# Fitting a minibinder to the helical face of a Bacteroidota acylphosphatase

This site on a Bacteroidota acylphosphatase poses a mixed chemical problem. Two helices present leucine, isoleucine and tryptophan among polar glutamine, serine and threonine, with loops alongside. A binder has to cover the hydrocarbon while compensating any polar groups that it takes out of water.

Target sequence: MVYAIKLHIEGKVQGVNYRYSAMQQAISLQLCGWVKNNADGTVSAHVEGPKEIVELFITWCKQGPSDAQVLHVEIENAEPENFSEFKIIR

Starting minibinder, 92 residues: HNSLYSAYSNLSKEEILKMILNKLIDIARLAKQMSEEDRKEVLKMFKELEKEYREKGLSLPEILRGLAIIKIFMQVKAKEKREEEAKKKANQ

All structures and binding effects here are computed predictions, with no experimental measurement behind them.

Residues belong to the binder unless marked as the target's. At the start, helix 3 lays Leu64, Arg65, Ala68, Ile69 and Ile72 across target Ser28, Leu29, Gln30, Leu56 and Trp60. Helix 1 contributes Met19 and Lys23, and the N-terminal loop contributes Tyr8. Each variant is built from the best design so far, the parent sequence, and compared with it.

## Q75M

Following Q75M, the binder is predicted to bind the target more strongly. Gln75, on helix 3, only grazes target Gln25, Trp60 and Gln63, whereas methionine settles against the latter two. Its flexible, nonpolar chain probably suits the indole better than an amide does. Ile72 also gains contact with target Thr59, although Lys23 loses its hydrogen bond to target Ser28 and Lys79 leaves target Gln63. The swap is carried forward.

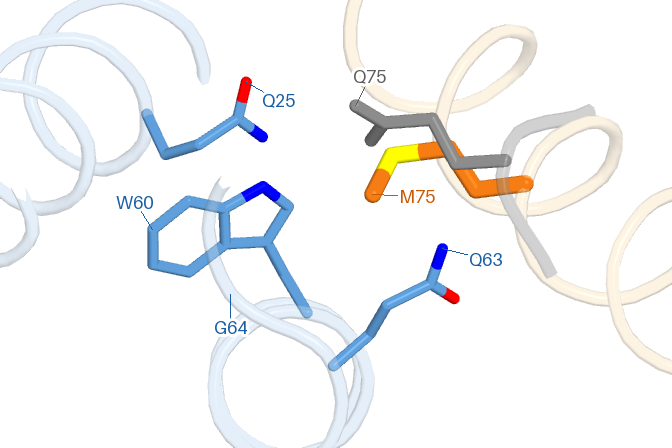
Q75M beside target Gln25, Trp60 and Gln63, with the old side chain gray, the new one orange and target residues blue. These views use one predicted model apiece and draw its polar contacts as dashes; only those that persist from model to model count as bonds in the text.

## A7K, A68S, M75N and R82L

Once A7K, A68S, M75N and R82L are introduced, the predicted interaction weakens sharply. The binder can no longer be placed reliably, so only the old contacts offer clues. Ala68 sits against target Ser28 and Leu29, and Met75 against target Trp60; making both polar plausibly raises the cost of burying them. The parent sequence stays.

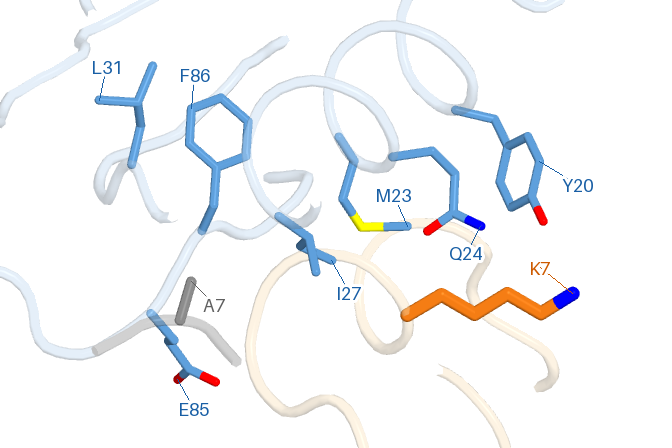
A7K, with the variant laid onto the parent's pose, near target Ile27, Glu85 and Phe86.

## K23R, E62Q, R65M and A68G

With K23R, E62Q, R65M and A68G, the binder is expected to hold the target far more loosely, and the set is dropped. No dependable binding mode emerges. In the parent, Arg65 lies along target Leu29, Gln30 and Ile53, and methionine lacks its polar tip. Glycine at 68 removes an interface methyl group and tends to destabilize helices. Either could contribute.

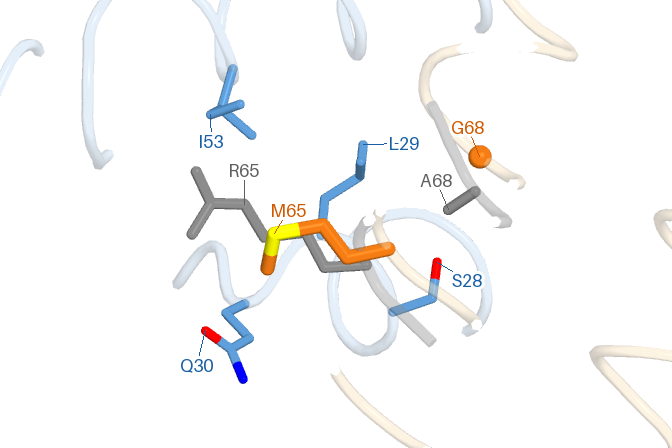
R65M and A68G with target Ser28, Leu29, Gln30 and Ile53.

## Y5R, A7R, L64E and M75F

Together, Y5R, A7R, L64E and M75F seem to hurt predicted binding badly, and none is kept. The geometry of the complex becomes uncertain. Glutamate puts a charge where Leu64 covers target Ser28, and a rigid phenyl ring may fit target Trp60 less easily than methionine does, but the effects cannot be separated.

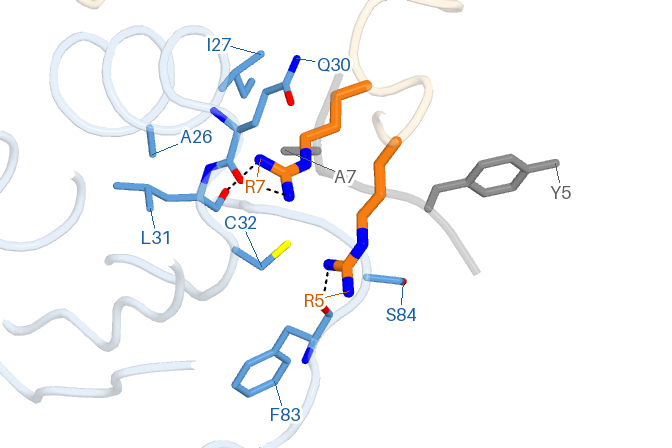
A7R and Y5R near target Gln30, Cys32 and Ser84.

## L4A, K23Q, R29K and P61M

The variant carrying L4A, K23Q, R29K and P61M probably binds better, according to the prediction. Lys23 hydrogen-bonds to target Gln25 in the parent; the shorter, neutral Gln23 bonds to target Ser28. Met61 keeps proline's backbone hydrogen bond to target Gln30 and adds packing against that residue. Positions 4 and 29 make no lasting contact before or after.

The loop also engages more closely: Ala7 meets target Ser84, and Tyr8 hydrogen-bonds to the backbone of target Leu31 and Phe86. No single swap can take the credit, and all four enter the parent sequence.

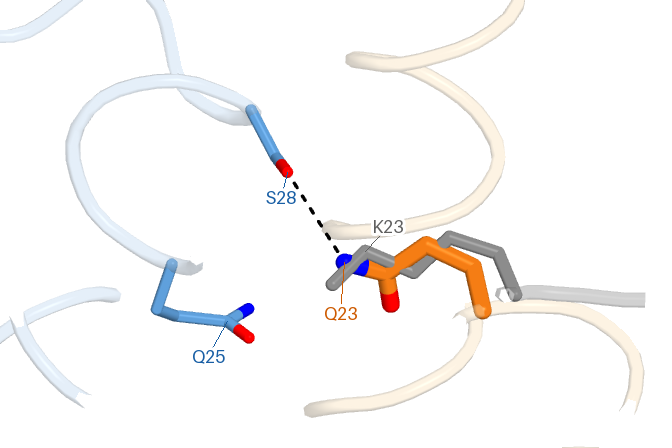
K23Q with target Gln25 and Ser28.

## A7R, L11R, A68I and R82E

Combining A7R, L11R, A68I and R82E greatly weakens computed affinity, so the parent stands. There is no trustworthy pose to inspect. Branched isoleucine may be too large for the space Ala68 occupies against target Ser28 and Leu29. The set also removes Arg82, which hydrogen-bonds to target Gln63.

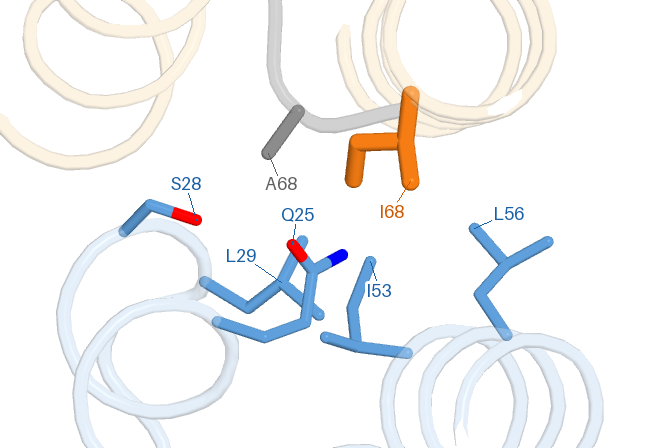
A68I among target Gln25, Ser28, Leu29 and Leu56.

## Y5R, A7T, L11F and K71E

Following Y5R, A7T, L11F and K71E, modelled binding is much weaker, and the variant is discarded. Some contacts are gained: Thr7 hydrogen-bonds to the backbone of target Ser84, and Phe11 rests against target Ile27. However, Arg5 abandons tyrosine's contact with target Pro50, and Glu71 loses lysine's hydrogen bond to target Gln25. The lost ring and donor apparently matter more than the additions.

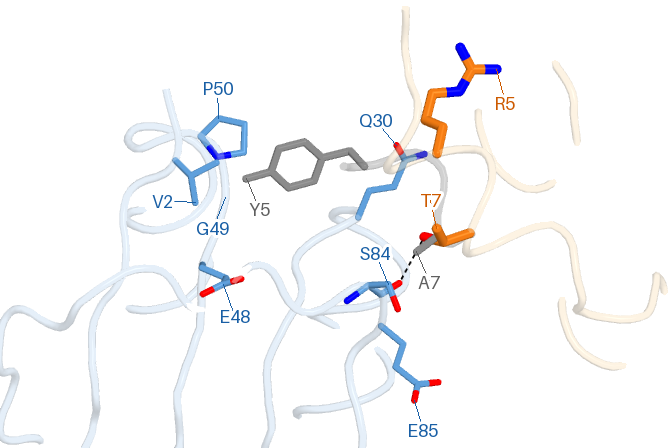
A7T and Y5R with target Gln30, Pro50, Ser84 and Glu85.

## S6A

Once S6A is introduced, the predicted interaction persists essentially unaltered. Neither serine nor alanine at this loop position holds a steady contact, so the hydroxyl appears dispensable in this parent. Ser6 is retained.

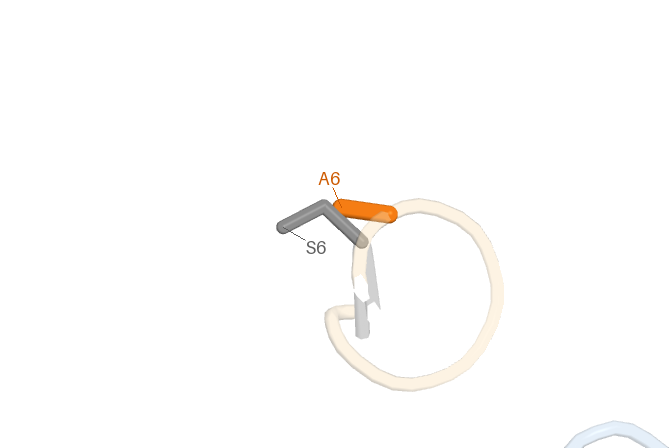
S6A, with no target residue close enough to be drawn.

## Y5Q, E62W, R65E and I72F

With Y5Q, E62W, R65E and I72F, the binder is predicted to bind far more loosely, and the parent is kept. Its placement is unresolved. Ile72 normally nestles among target Leu29, Leu56, Thr59 and Trp60, where a broad, flat ring may not fit. Reversing the charge of Arg65 and removing the Tyr5 ring are also plausible causes.

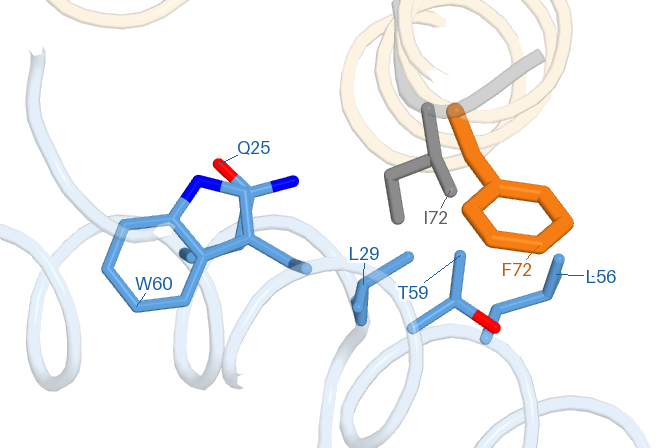
I72F, with the variant laid onto the parent's pose, among target Leu29, Leu56, Thr59 and Trp60.

## A7P, L11D, E62D and L64K

The swaps A7P, L11D, E62D and L64K appear to damage modelled binding severely and are not adopted. Lys64 still lies against target Ser28, and Asp62 skims target Gln30 as glutamate does. But the binder shifts, positions 7 and 11 disengage, and Tyr8 loses both its packing against target Gln30 and its hydrogen bonds to target Leu31 and Phe86. Changes around Tyr8 may thus dislodge it although the tyrosine itself is unchanged.

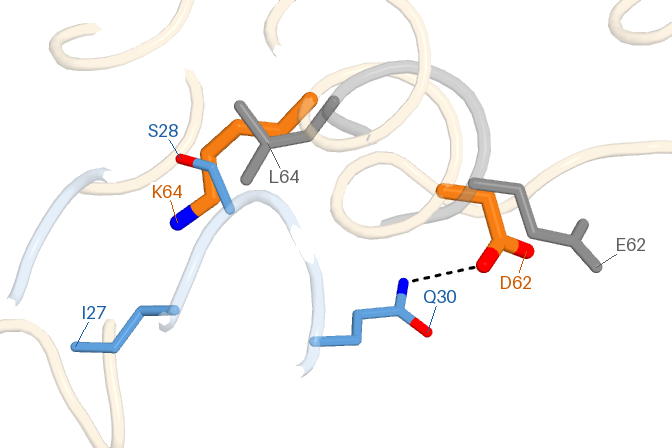
L64K and E62D beside target Ile27, Ser28 and Gln30.

## Q23S, M61Q, K71Q and V76Y

The Q23S, M61Q, K71Q and V76Y variant is expected to bind much worse, leaving the parent in place. Ser23 loses the hydrogen bond to target Ser28, and Gln71 the one to target Gln25, perhaps because both side chains are shorter. Gln61 finds the backbone of target Ile27 and Tyr76 leans on target Thr59, but these gains evidently do not compensate.

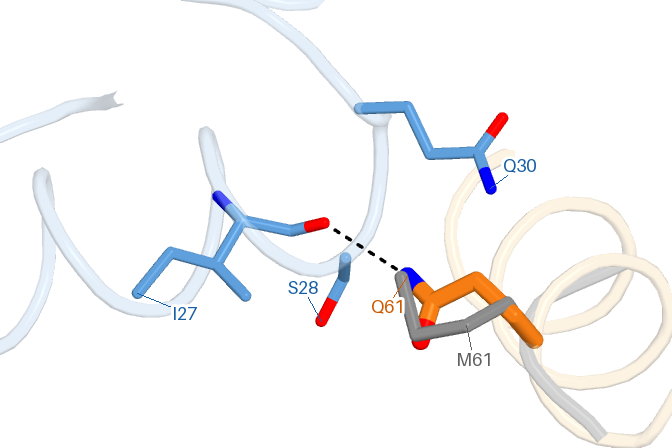
M61Q with target Ile27, Ser28 and Gln30.

## A7F, L64F, R65Y and I72M

Introducing A7F, L64F, R65Y and I72M lowers predicted affinity steeply, and the set is rejected. No convincing complex forms. Aromatic rings replace side chains already touching target Ser84, Ser28 and Leu29, while Ile72 gives up its branched shape. Poor steric fit is a reasonable guess, since hydrophobic groups help only where there is room for them.

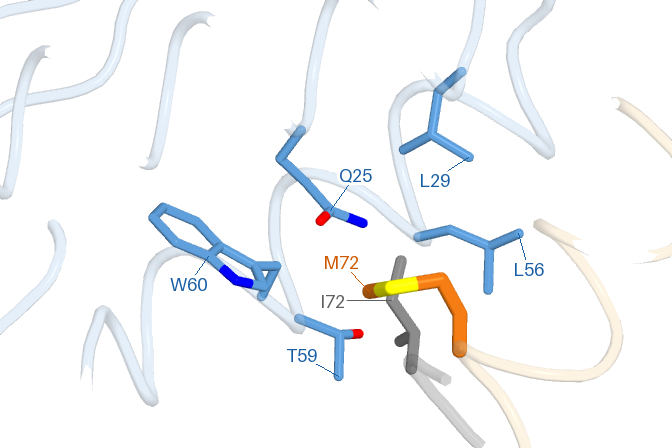
I72M among target Leu29, Leu56, Thr59 and Trp60.

## S6A, A7K, D26Q and E50V

Following S6A, A7K, D26Q and E50V, computed binding is about as strong as before, and the parent remains. Ala6 now meets target Gln30 and Lys79 regains target Gln63, while Lys7 retains only a glancing contact with target Ser84. Positions 26 and 50 stay out of the interface. Tolerance of A7K here suggests that its earlier failure owes more to the accompanying swaps.

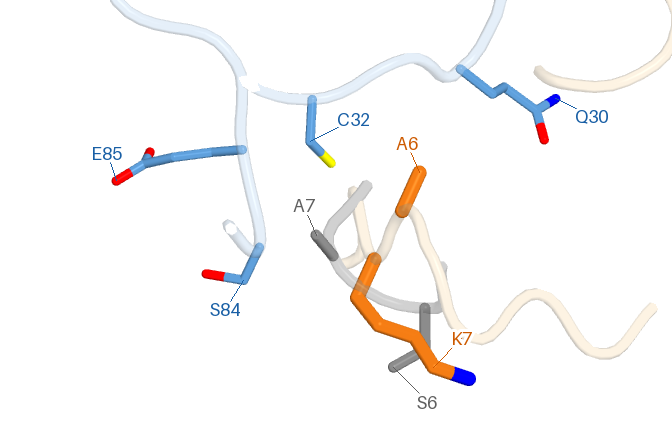
A7K and S6A near target Gln30, Cys32, Ser84 and Glu85.

## H1N, L21K, V42A and E50A

Once H1N, L21K, V42A and E50A are in place, the modelled interaction is essentially unchanged. These positions, at the N-terminus and on helices 1 and 2, have no persistent contact with the target in either form, which fits the result. The swaps are not carried forward.

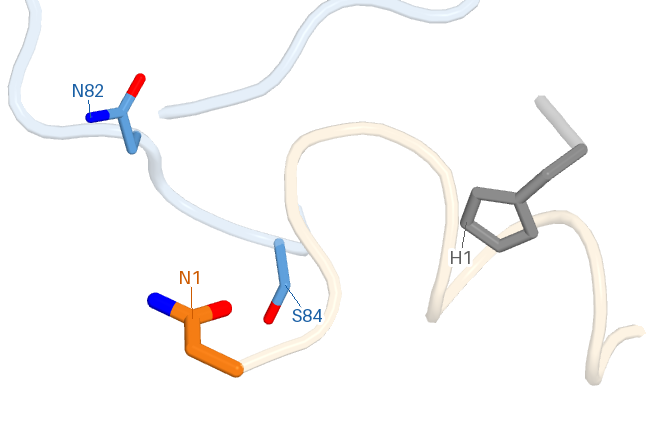
H1N, with the earlier binder laid onto the new pose, near target Asn82 and Ser84.

## A7D, N10H, I20M and I63V

With A7D, N10H, I20M and I63V, the binder is predicted to grip the target more tightly, and this becomes the parent sequence. The swapped residues explain little directly. Asp7 trades alanine's packing against target Ser84 for a light touch on target Gln30, His10 just brushes target Glu85, and positions 20 and 63 remain uninvolved.

The gains lie nearby. Ala4 reaches target Pro50, Tyr5 reaches target Ile53, and Ser6 pairs backbone to backbone with target Gln30, which loses its hydrogen bond to the backbone of binder Met61. A better-seated N-terminal loop is the likely explanation, though which swap produces it is unknown.

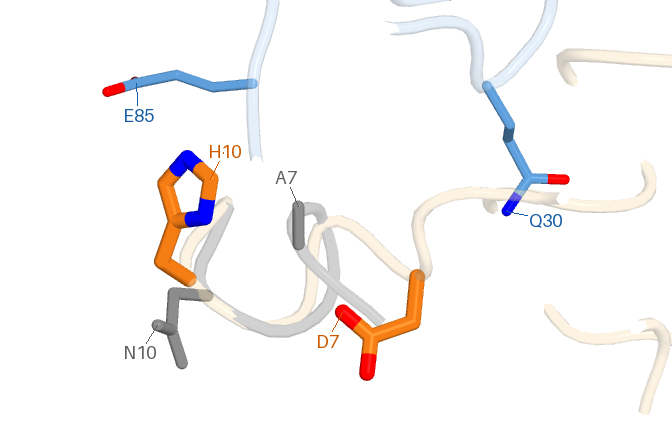
A7D and N10H, with the earlier binder laid onto the new pose, beside target Gln30 and Glu85.

## D7V, R65K, A68T and I72Y

Together, D7V, R65K, A68T and I72Y seem very harmful to predicted binding and are set aside. The binder finds no reliable orientation. In the parent, Arg65 lies over target Leu29 and hydrogen-bonds to target Gln30; lysine preserves its charge but not its guanidinium geometry. Threonine and tyrosine also bring bulk and hydroxyls to positions facing target Leu29, probably a poor match for that nonpolar surface.

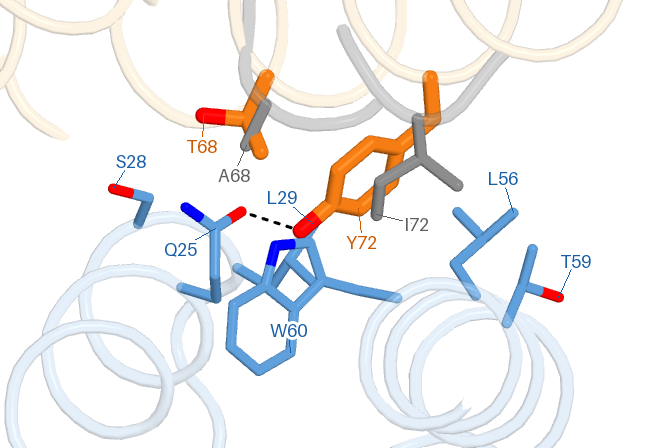
I72Y and A68T with target Ser28, Leu29, Leu56 and Trp60.

## Y5W, Q23H, R65I and M75W

The Y5W, Q23H, R65I and M75W variant binds far worse in the prediction, so the parent holds. Trp5 misses target Ile53, His23 keeps the bond to target Ser28 but not to target Gln25, and Ile65 retains only packing against target Gln30. Trp75 gains target Thr59 and Lys62 and a hydrogen bond to target Gln63, yet leaves target Trp60. Ala4 also releases target Pro50, and Ser6 loses its bonds to target Gln30. The damage is probably spread across the interface.

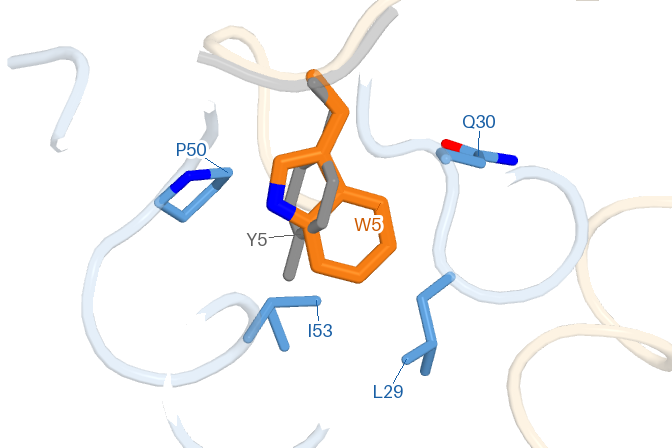
Y5W with target Leu29, Gln30, Pro50 and Ile53.

## S6Y

S6Y leaves computed affinity about where it is. Tyr6 preserves serine's hydrogen bonds to target Gln30 and Ser84 and adds packing against target Cys32, Ser84 and Glu85. As with alanine earlier, the side chain seems to matter little, plausibly because the bonds to target Gln30 use the binder's backbone. Ser6 stays.

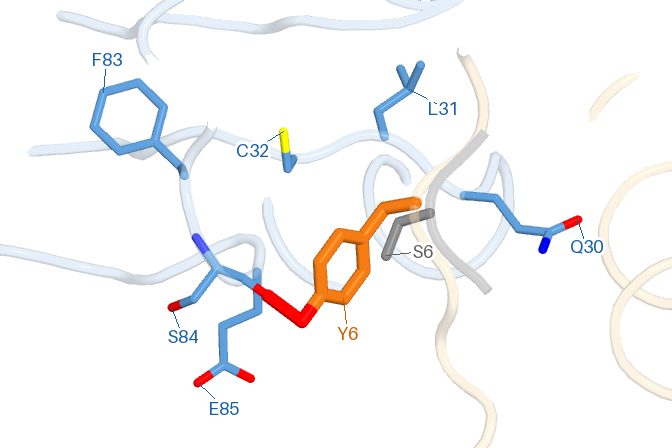
S6Y beside target Gln30, Cys32, Ser84 and Glu85.

## The resulting design

The best design overall is the A7D, N10H, I20M and I63V variant, which inherits Q75M along with L4A, K23Q, R29K and P61M. It is predicted to bind far better than the start, and its interface is modelled with confidence.

Final sequence: HNSAYSDYSHLSKEEILKMMLNQLIDIAKLAKQMSEEDRKEVLKMFKELEKEYREKGLSLMEVLRGLAIIKIFMMVKAKEKREEEAKKKANQ

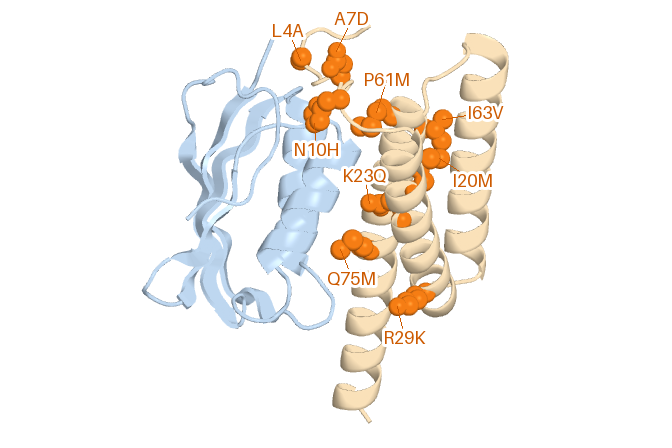
The whole final complex, with the target pale blue, the binder pale orange and side chains that differ from the start as orange spheres.

## What this target wants from a binder

The predictions favor a closely fitted nonpolar stripe on helix 3: Leu64 against target Ser28, small Ala68 against target Ser28 and Leu29, Ile69 on target Leu56, and branched Ile72 among target Leu29, Leu56, Thr59 and Trp60. Flexible Met75 against target Trp60 is the only improvement isolated by a single swap; the other preferences are inferred from contacts and grouped swaps.

Around that stripe, they favor long polar side chains: Gln23 bonding to target Gln25 and Ser28, Lys71 to target Gln25, and Arg65 to target Gln30. Met19 covers target Gln24, Ile27 and Ser28, and Met61 flanks target Gln30. In the loop, they favor Tyr5 against target Pro50 and Ile53, the backbone of residue 6 paired with target Gln30, and Tyr8 bonded to the backbone of target Leu31 and Phe86.

Position 6 and several positions outside the interface tolerate change. The predictions argue against sets of swaps that resize Ala68, reshape Ile72, put a charge at 64, replace Tyr5, Arg65 or Met75, or give up the hydrogen bonds at 23 and 71 for extra packing elsewhere.